Designing a minibinder against a CBS domain-containing protein

Let us begin with a histidine. It sits on a loop of our target, a CBS domain-containing protein from a Gammaproteobacteria bacterium, and offers a hydrogen-bonding ring among mostly nonpolar neighbors.

The target sequence: MNAETTHTVSDIMQREVHSVDDDWTLDELARFLTDHQISGAPVTSVDGRLVGVVSLTDIVRHDSNTEGEAEQADTHEYYLHGLEMQMNPEDAETFHLDPGLSTRVRDVMTPMVFEVDENTSVEDAADTMVKGHIHRLLVTRNGRIAGIVTALDMVRALRDRLGNDTRAAASWR

The starting binder, 71 residues long: SRRLRRLRGRLSLLEYILDALEQPDFDMLGADGPEEQAEAARELIELFRRAIASTRRRIARVEAEERRAAS

In silico complex, binder last:
Amino acid sequence: MNAETTHTVSDIMQREVHSVDDDWTLDELARFLTDHQISGAPVTSVDGRLVGVVSLTDIVRHDSNTEGEAEQADTHEYYLHGLEMQMNPEDAETFHLDPGLSTRVRDVMTPMVFEVDENTSVEDAADTMVKGHIHRLLVTRNGRIAGIVTALDMVRALRDRLGNDTRAAASWR
Amino acid sequence: SRRLRRLRGRLSLLEYILDALEQPDFDMLGADGPEEQAEAARELIELFRRAIASTRRRIARVEAEERRAAS
């Protein structure tokens, strides 16, 4: 007994997610991101499974990076505040004469993702964000993108819970 | 040449992205509010400007090399 209605991330998450295909070219990636006016997106495979995250910064980083330097960034900017911690400015000035026309999203994306299942409690998701120092989590159902939950979504949910208590009390007016 | 075509293609891609970043409604993922949004946008714009400048310098160098080889 003592079971309480537990709010899950599916109750508060943003359901409209712009994702990109891991088999797209960098030109297709750039057009998609700029057309939607976003700096990054989750990446899906052909069968719709979440396989990574990618950003406009990755386009520049790919041209200038060696494998070792890319690993120094522990957390992809998709999950963080701002972009200044994710790219060394000198990397932008060093470029690789790679034939970018054949380069695919999967070649530049970060395959490690911060995600939770849609049935994860709001409390556990918040704990993940705090411990990981991240402000955004991908939400999945059976390995497929179901939504995005943010630190602001958590704050909004708390405010709504307090508002419900106020609304109940205000009913005497 | 093949080298110049690749460099010019890269330049076109970078310029296309920079033009979009300079639009007022570009959403910087991870930004918590208007001030962080603006700061992240400035940093990304500067990153792309430096990449463009580097690519232009490389194009000029390759063009000069090809002119010398053709003389």

That histidine is the target's H81. Nearby lie a loop running from Q37 to S39 and a helical surface carrying T34, L56 and V60. The binder meets this site with two helices and the loop between them. All structures and outcomes here are computational predictions, not measurements, so experiments might tell a different story. Each mutant is made from, and compared with, the best design so far, which we call the working design.

1. We start with F26L, in the binder's loop, where the phenylalanine lies against the target's T34, Q37, I38, S39 and L56. The modelled interaction gets weaker, and the mutant has no reliable placement on the target. Leucine is still hydrophobic, but it probably cannot span as much surface as the flat aromatic ring. We keep F26.

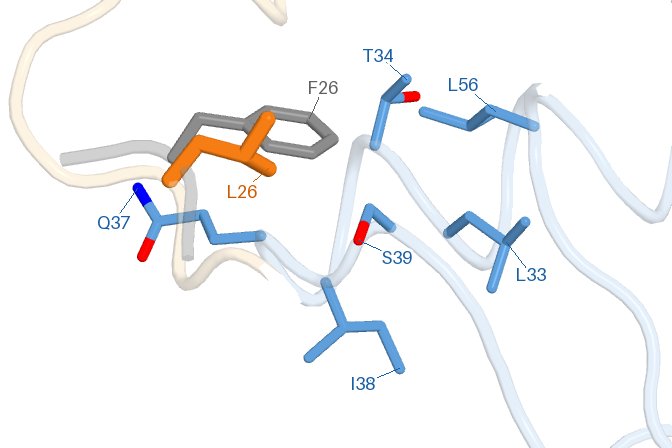
Binder mutation F26L beside target L33, T34, Q37, I38, S39 and L56, with the old side chain gray, the new one orange and target residues blue, as in all the close-ups. In every panel, a dashed line is a polar contact in that particular model; a bond that most other predictions lack is treated as absent in the text.

2. F48T changes a phenylalanine on the second helix that rests on the target's L56 and V60. The mutation is predicted to be tolerated, with no clear gain. Threonine reaches only V60, and the binder shifts: its L44 meets target T57, while its links to target H81, M87 and E93 from E36, L47 and R57 drop away. The interface seems able to resettle around a smaller side chain. The working design stays as it is.

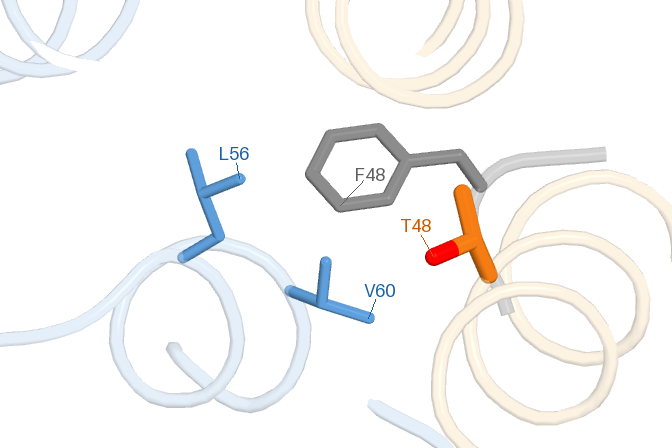
Binder mutation F48T with target L56 and V60.

3. Now a pair, L14A and R50Q. On the first helix, L14 only grazes the target's V60; on the second, R50 leans on its P89. Predicted affinity decreases, and no dependable binding arrangement emerges. Alanine may leave a gap in the hydrophobic packing, or glutamine may lack arginine's reach and charge. We cannot separate the two, and neither goes forward.

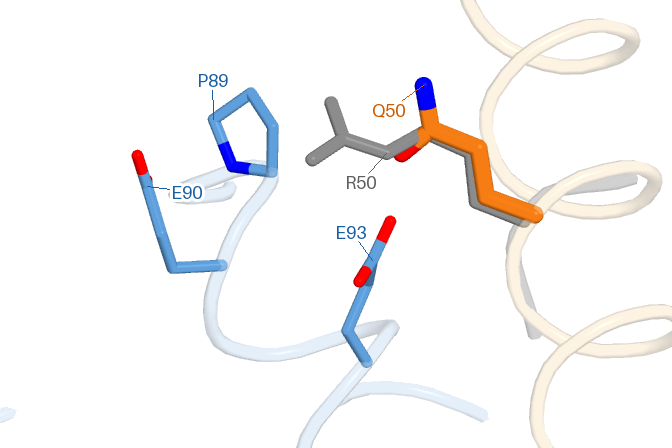
Binder mutation R50Q, overlaid on the earlier pose, near target P89, E90 and E93.

4. L7W enlarges a first-helix leucine that touches the target's F95. Predicted affinity is essentially unchanged. The tryptophan lies along target L97, D98 and P99 and forms a hydrogen bond with D98, but no longer meets F95. This looks like an even trade of one patch for another, and L7 remains.

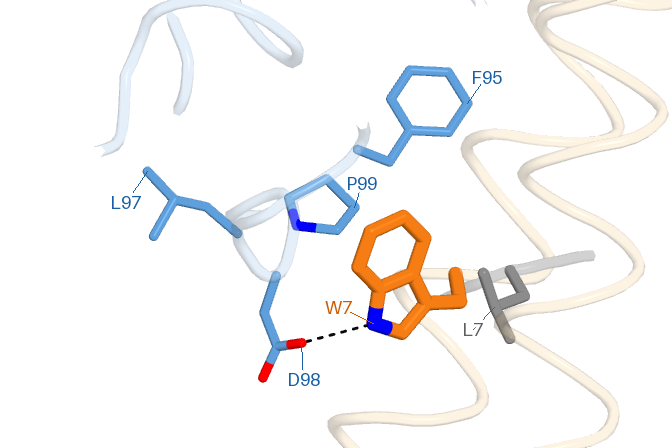
Binder mutation L7W with target F95, L97, D98 and P99.

5. Next come A20K and L44A. A20, on the first helix, sits against the target's T34, and L44, on the second, contacts its L56 and L83. Together they are predicted to weaken binding, leaving the binder's position uncertain. A long, charged lysine could crowd a spot that suits a methyl group, and alanine could strip away useful hydrophobic contact. Either might be responsible, and we leave both behind.

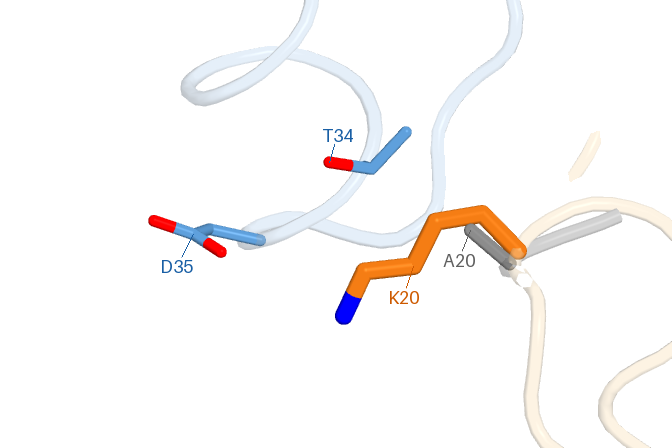
Binder mutation A20K, overlaid on the earlier pose, beside target T34 and D35.

6. E36K reverses the charge of a second-helix glutamate that hydrogen-bonds to our histidine, target H81. The modelled interaction holds about steady. Lysine gives up that bond and settles against target L83, while binder M28 loses touch with target S39. The bond from E36 therefore appears dispensable, perhaps because the lysine's hydrocarbon stem compensates. With nothing gained, E36 stays.

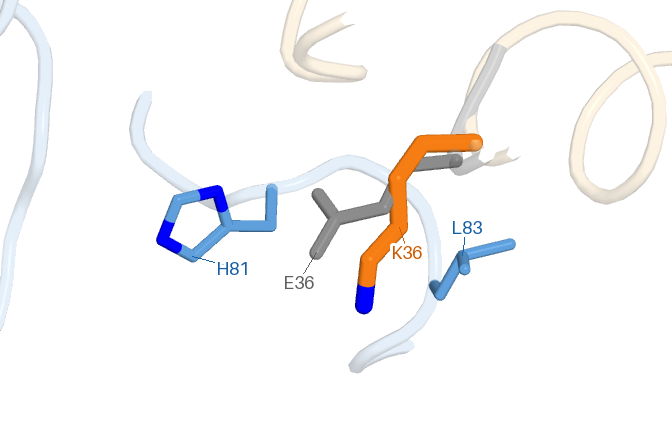
Binder mutation E36K with target H81 and L83.

7. L14K and L21F alter two first-helix leucines that just brush the target, at V60 and L56 respectively. This combination is predicted to be severely damaging, and the model cannot place the binder with confidence. Such slight contacts hardly explain so large an effect. A charge at 14 or a bulky ring at 21 may disturb a tightly packed region, possibly within the binder itself. Both leucines are retained.

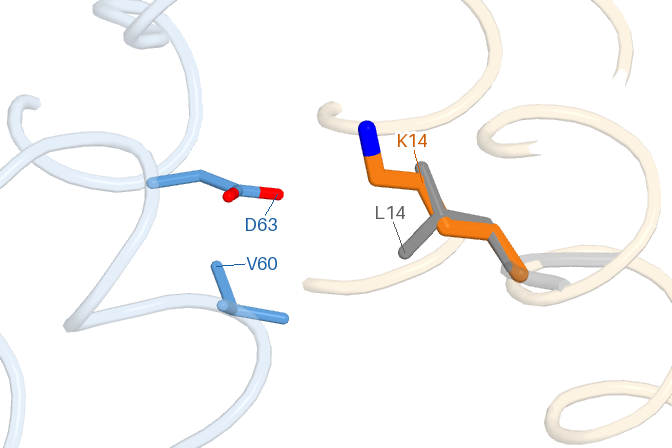
Binder mutation L14K, overlaid on the earlier pose, near target V60 and D63.

8. With F48W we return to the phenylalanine lying over the target's L56 and V60. The change is predicted to weaken binding, and no trustworthy pose is found. Since the smaller threonine is tolerated in the model, the likely trouble is bulk: there may be too little room for tryptophan's double ring. F48 stays.

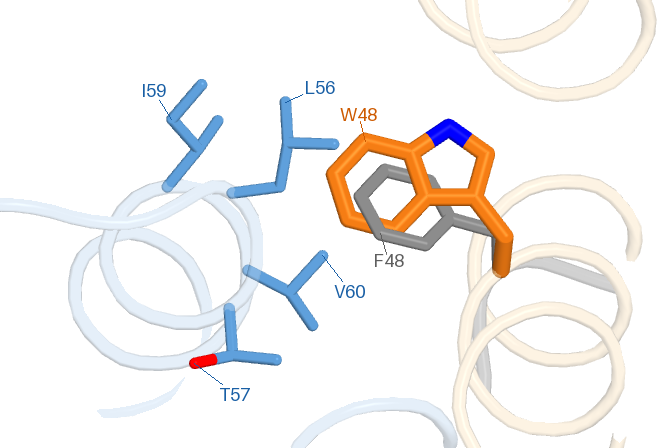
Binder mutation F48W with target L56, T57, I59 and V60.

9. L29P puts proline in the binder's loop, where the leucine contacts target G40 and Y78 and its backbone hydrogen-bonds to S39. Here the modelled interaction gets weaker, and the docking becomes uncertain. Proline restricts the backbone and has no amide hydrogen to donate, which may be awkward for the loop as it sits in this design. The working design keeps its leucine.

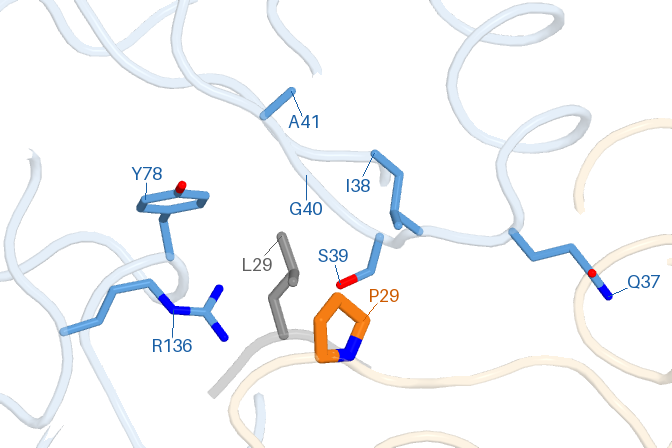
Binder mutation L29P, overlaid on the earlier pose, with target Q37 to A41, Y78 and R136.

10. M28T is paired with R50K. The loop methionine touches the target's S39 and L83, and the arginine, as before, meets its P89. Predicted affinity decreases, with no well-defined complex. The short, branched threonine may fit the loop poorly, or lysine may be an imperfect substitute despite its matching charge. Both mutants that alter R50 carry another change, so we cannot blame that position alone. The pair is dropped.

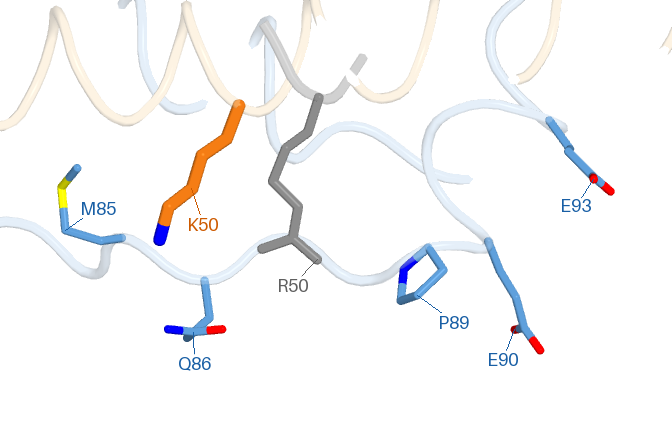
Binder mutation R50K with target M85, Q86, P89, E90 and E93.

11. A51I replaces a second-helix alanine that makes only glancing contact with the target's V60 and A92. The modelled interaction gets much weaker, and the binder has no convincing position. Isoleucine probably needs more space than exists between this helix and the target. Light contact, then, need not mean room to grow, and we keep the alanine.

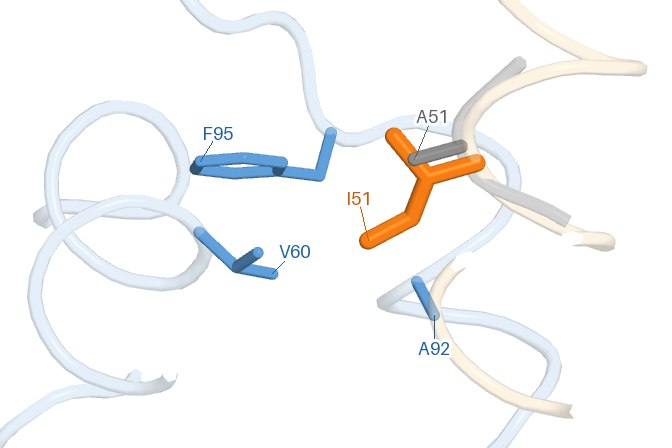
Binder mutation A51I with target V60, A92 and F95.

12. G9H adds a side chain at a first-helix position that has no consistent contact with the target. It is predicted to strengthen binding. The histidine hydrogen-bonds to the target's D27 and rests against its L101, although binder M28 loses target S39 and binder R57 loses its salt bridge to target E93. A polar ring plausibly suits this mix of acidic and hydrophobic neighbors, and replacing glycine may also steady the helix. This mutant becomes the working design.

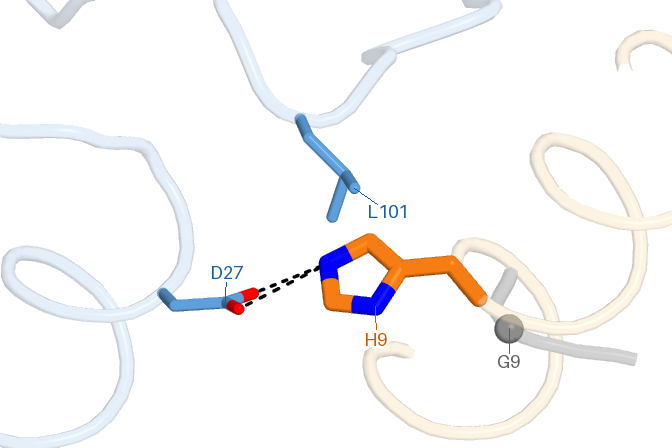
Binder mutation G9H with target D27 and L101.

13. D27T concerns the binder's own D27, a loop residue that now only skims the target's Q37, I38 and S39. Predicted affinity increases. Threonine touches the same residues just as lightly; elsewhere, binder R10 gains a hydrogen bond to the backbone of target I59, and binder F26 loses contact with target L56. The local contacts do not explain the gain, though removing a charge or favoring a more extended backbone might. We carry T27 forward alongside H9.

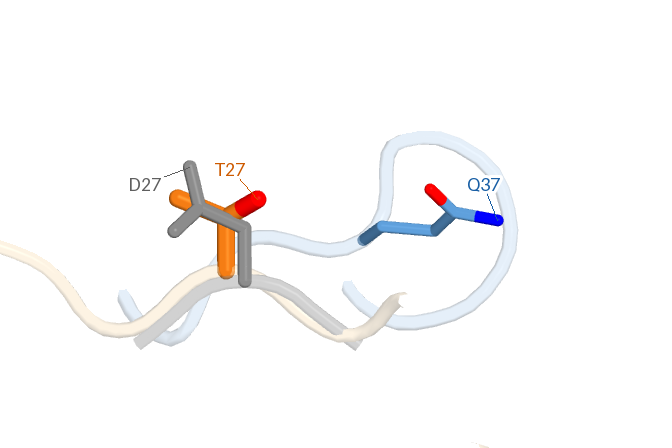
Binder mutation D27T beside target Q37.

14. S54K lengthens a second-helix serine that hydrogen-bonds to the backbone of the target's E93. The mutation is predicted to be damaging. Lysine forms a salt bridge with target E67, but the pose shifts, the serine's bond is gone, and binder D32 loses its hydrogen bond to target H81. The new ion pair apparently does not repay that rearrangement, so S54 stays.

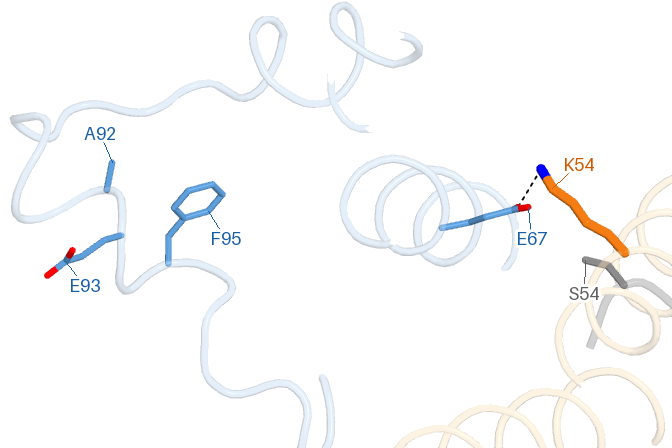
Binder mutation S54K with target E67, A92, E93 and F95.

15. E43D shortens a second-helix glutamate that has only a faint contact with the target's L83. Predicted binding scarcely moves. Aspartate keeps the charge and makes no lasting contact with the target, which suggests a position on the margin of the interface. The working design is unchanged.

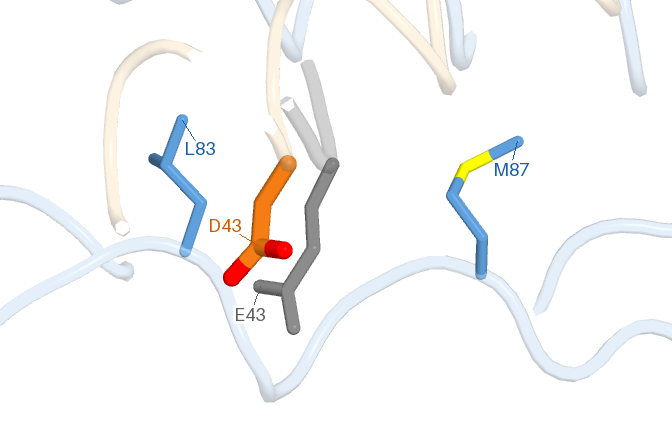
Binder mutation E43D with target L83 and M87.

16. P24H and L29P both fall in the binder's loop. P24 has no regular partner on the target, and L29 now lies against its G40 and Y78. The pair is predicted to strengthen binding greatly. H24 rests on target Q37 and hydrogen-bonds to it, and P29 sits against target Y78. Binder F26 regains target L56, and T27 forms backbone hydrogen bonds with target S39. Recall that L29P alone weakens the modelled interaction in the starting design. Moving the proline along the loop may allow a better-fitting shape, but H9 and T27 are also present now, and P24H is never tested alone, so no single mutation earns the credit. Both go forward.

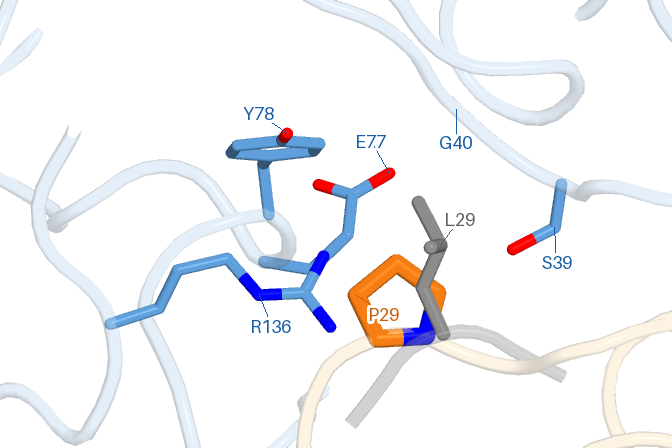
Binder mutation L29P with target S39, G40, E77, Y78 and R136.

That last mutant is the best design overall. It carries G9H, P24H, D27T and L29P, its interface is modelled with confidence, and its predicted affinity is far above that of the start.

The final sequence: SRRLRRLRHRLSLLEYILDALEQHDFTMPGADGPEEQAEAARELIELFRRAIASTRRRIARVEAEERRAAS

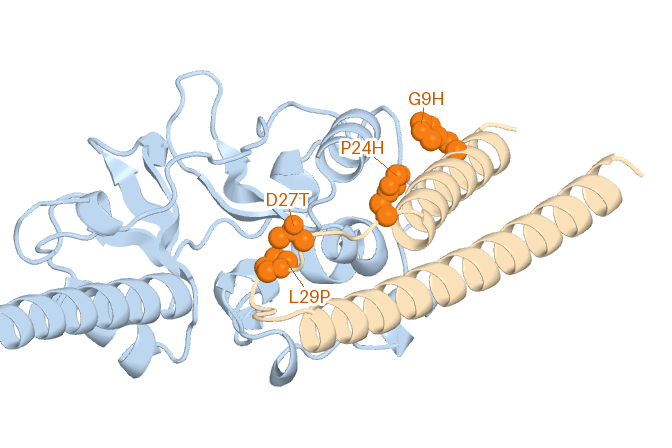
The whole final complex, with the target pale blue, the binder pale orange and the side chains that differ from the start as orange spheres.

So what does this target want? The predictions favor a binder loop whose backbone pairs with the target's Q37 to S39, with an aromatic ring at binder position 26 covering target T34, I38 and L56. They favor threonine over aspartate at 27, and histidine at 24 together with proline at 29, facing target Q37 and Y78. On the first helix, histidine at 9 suits the target's D27 and L101. Hydrophobic binder residues I17, L44, L47 and F48 cover the surface around target L56 and V60, although 48 also accepts threonine. The binder's bond from E36 to target H81 appears optional, and positions 7 and 43 accommodate the changes tried.

The predictions argue against extra bulk at binder positions 48 and 51, leucine at 26, lysine at 54, and proline at 29 in the otherwise unchanged starting design. They also suggest caution with L14, A20, L21, M28, L44 and R50, though those binder residues are only ever changed in pairs.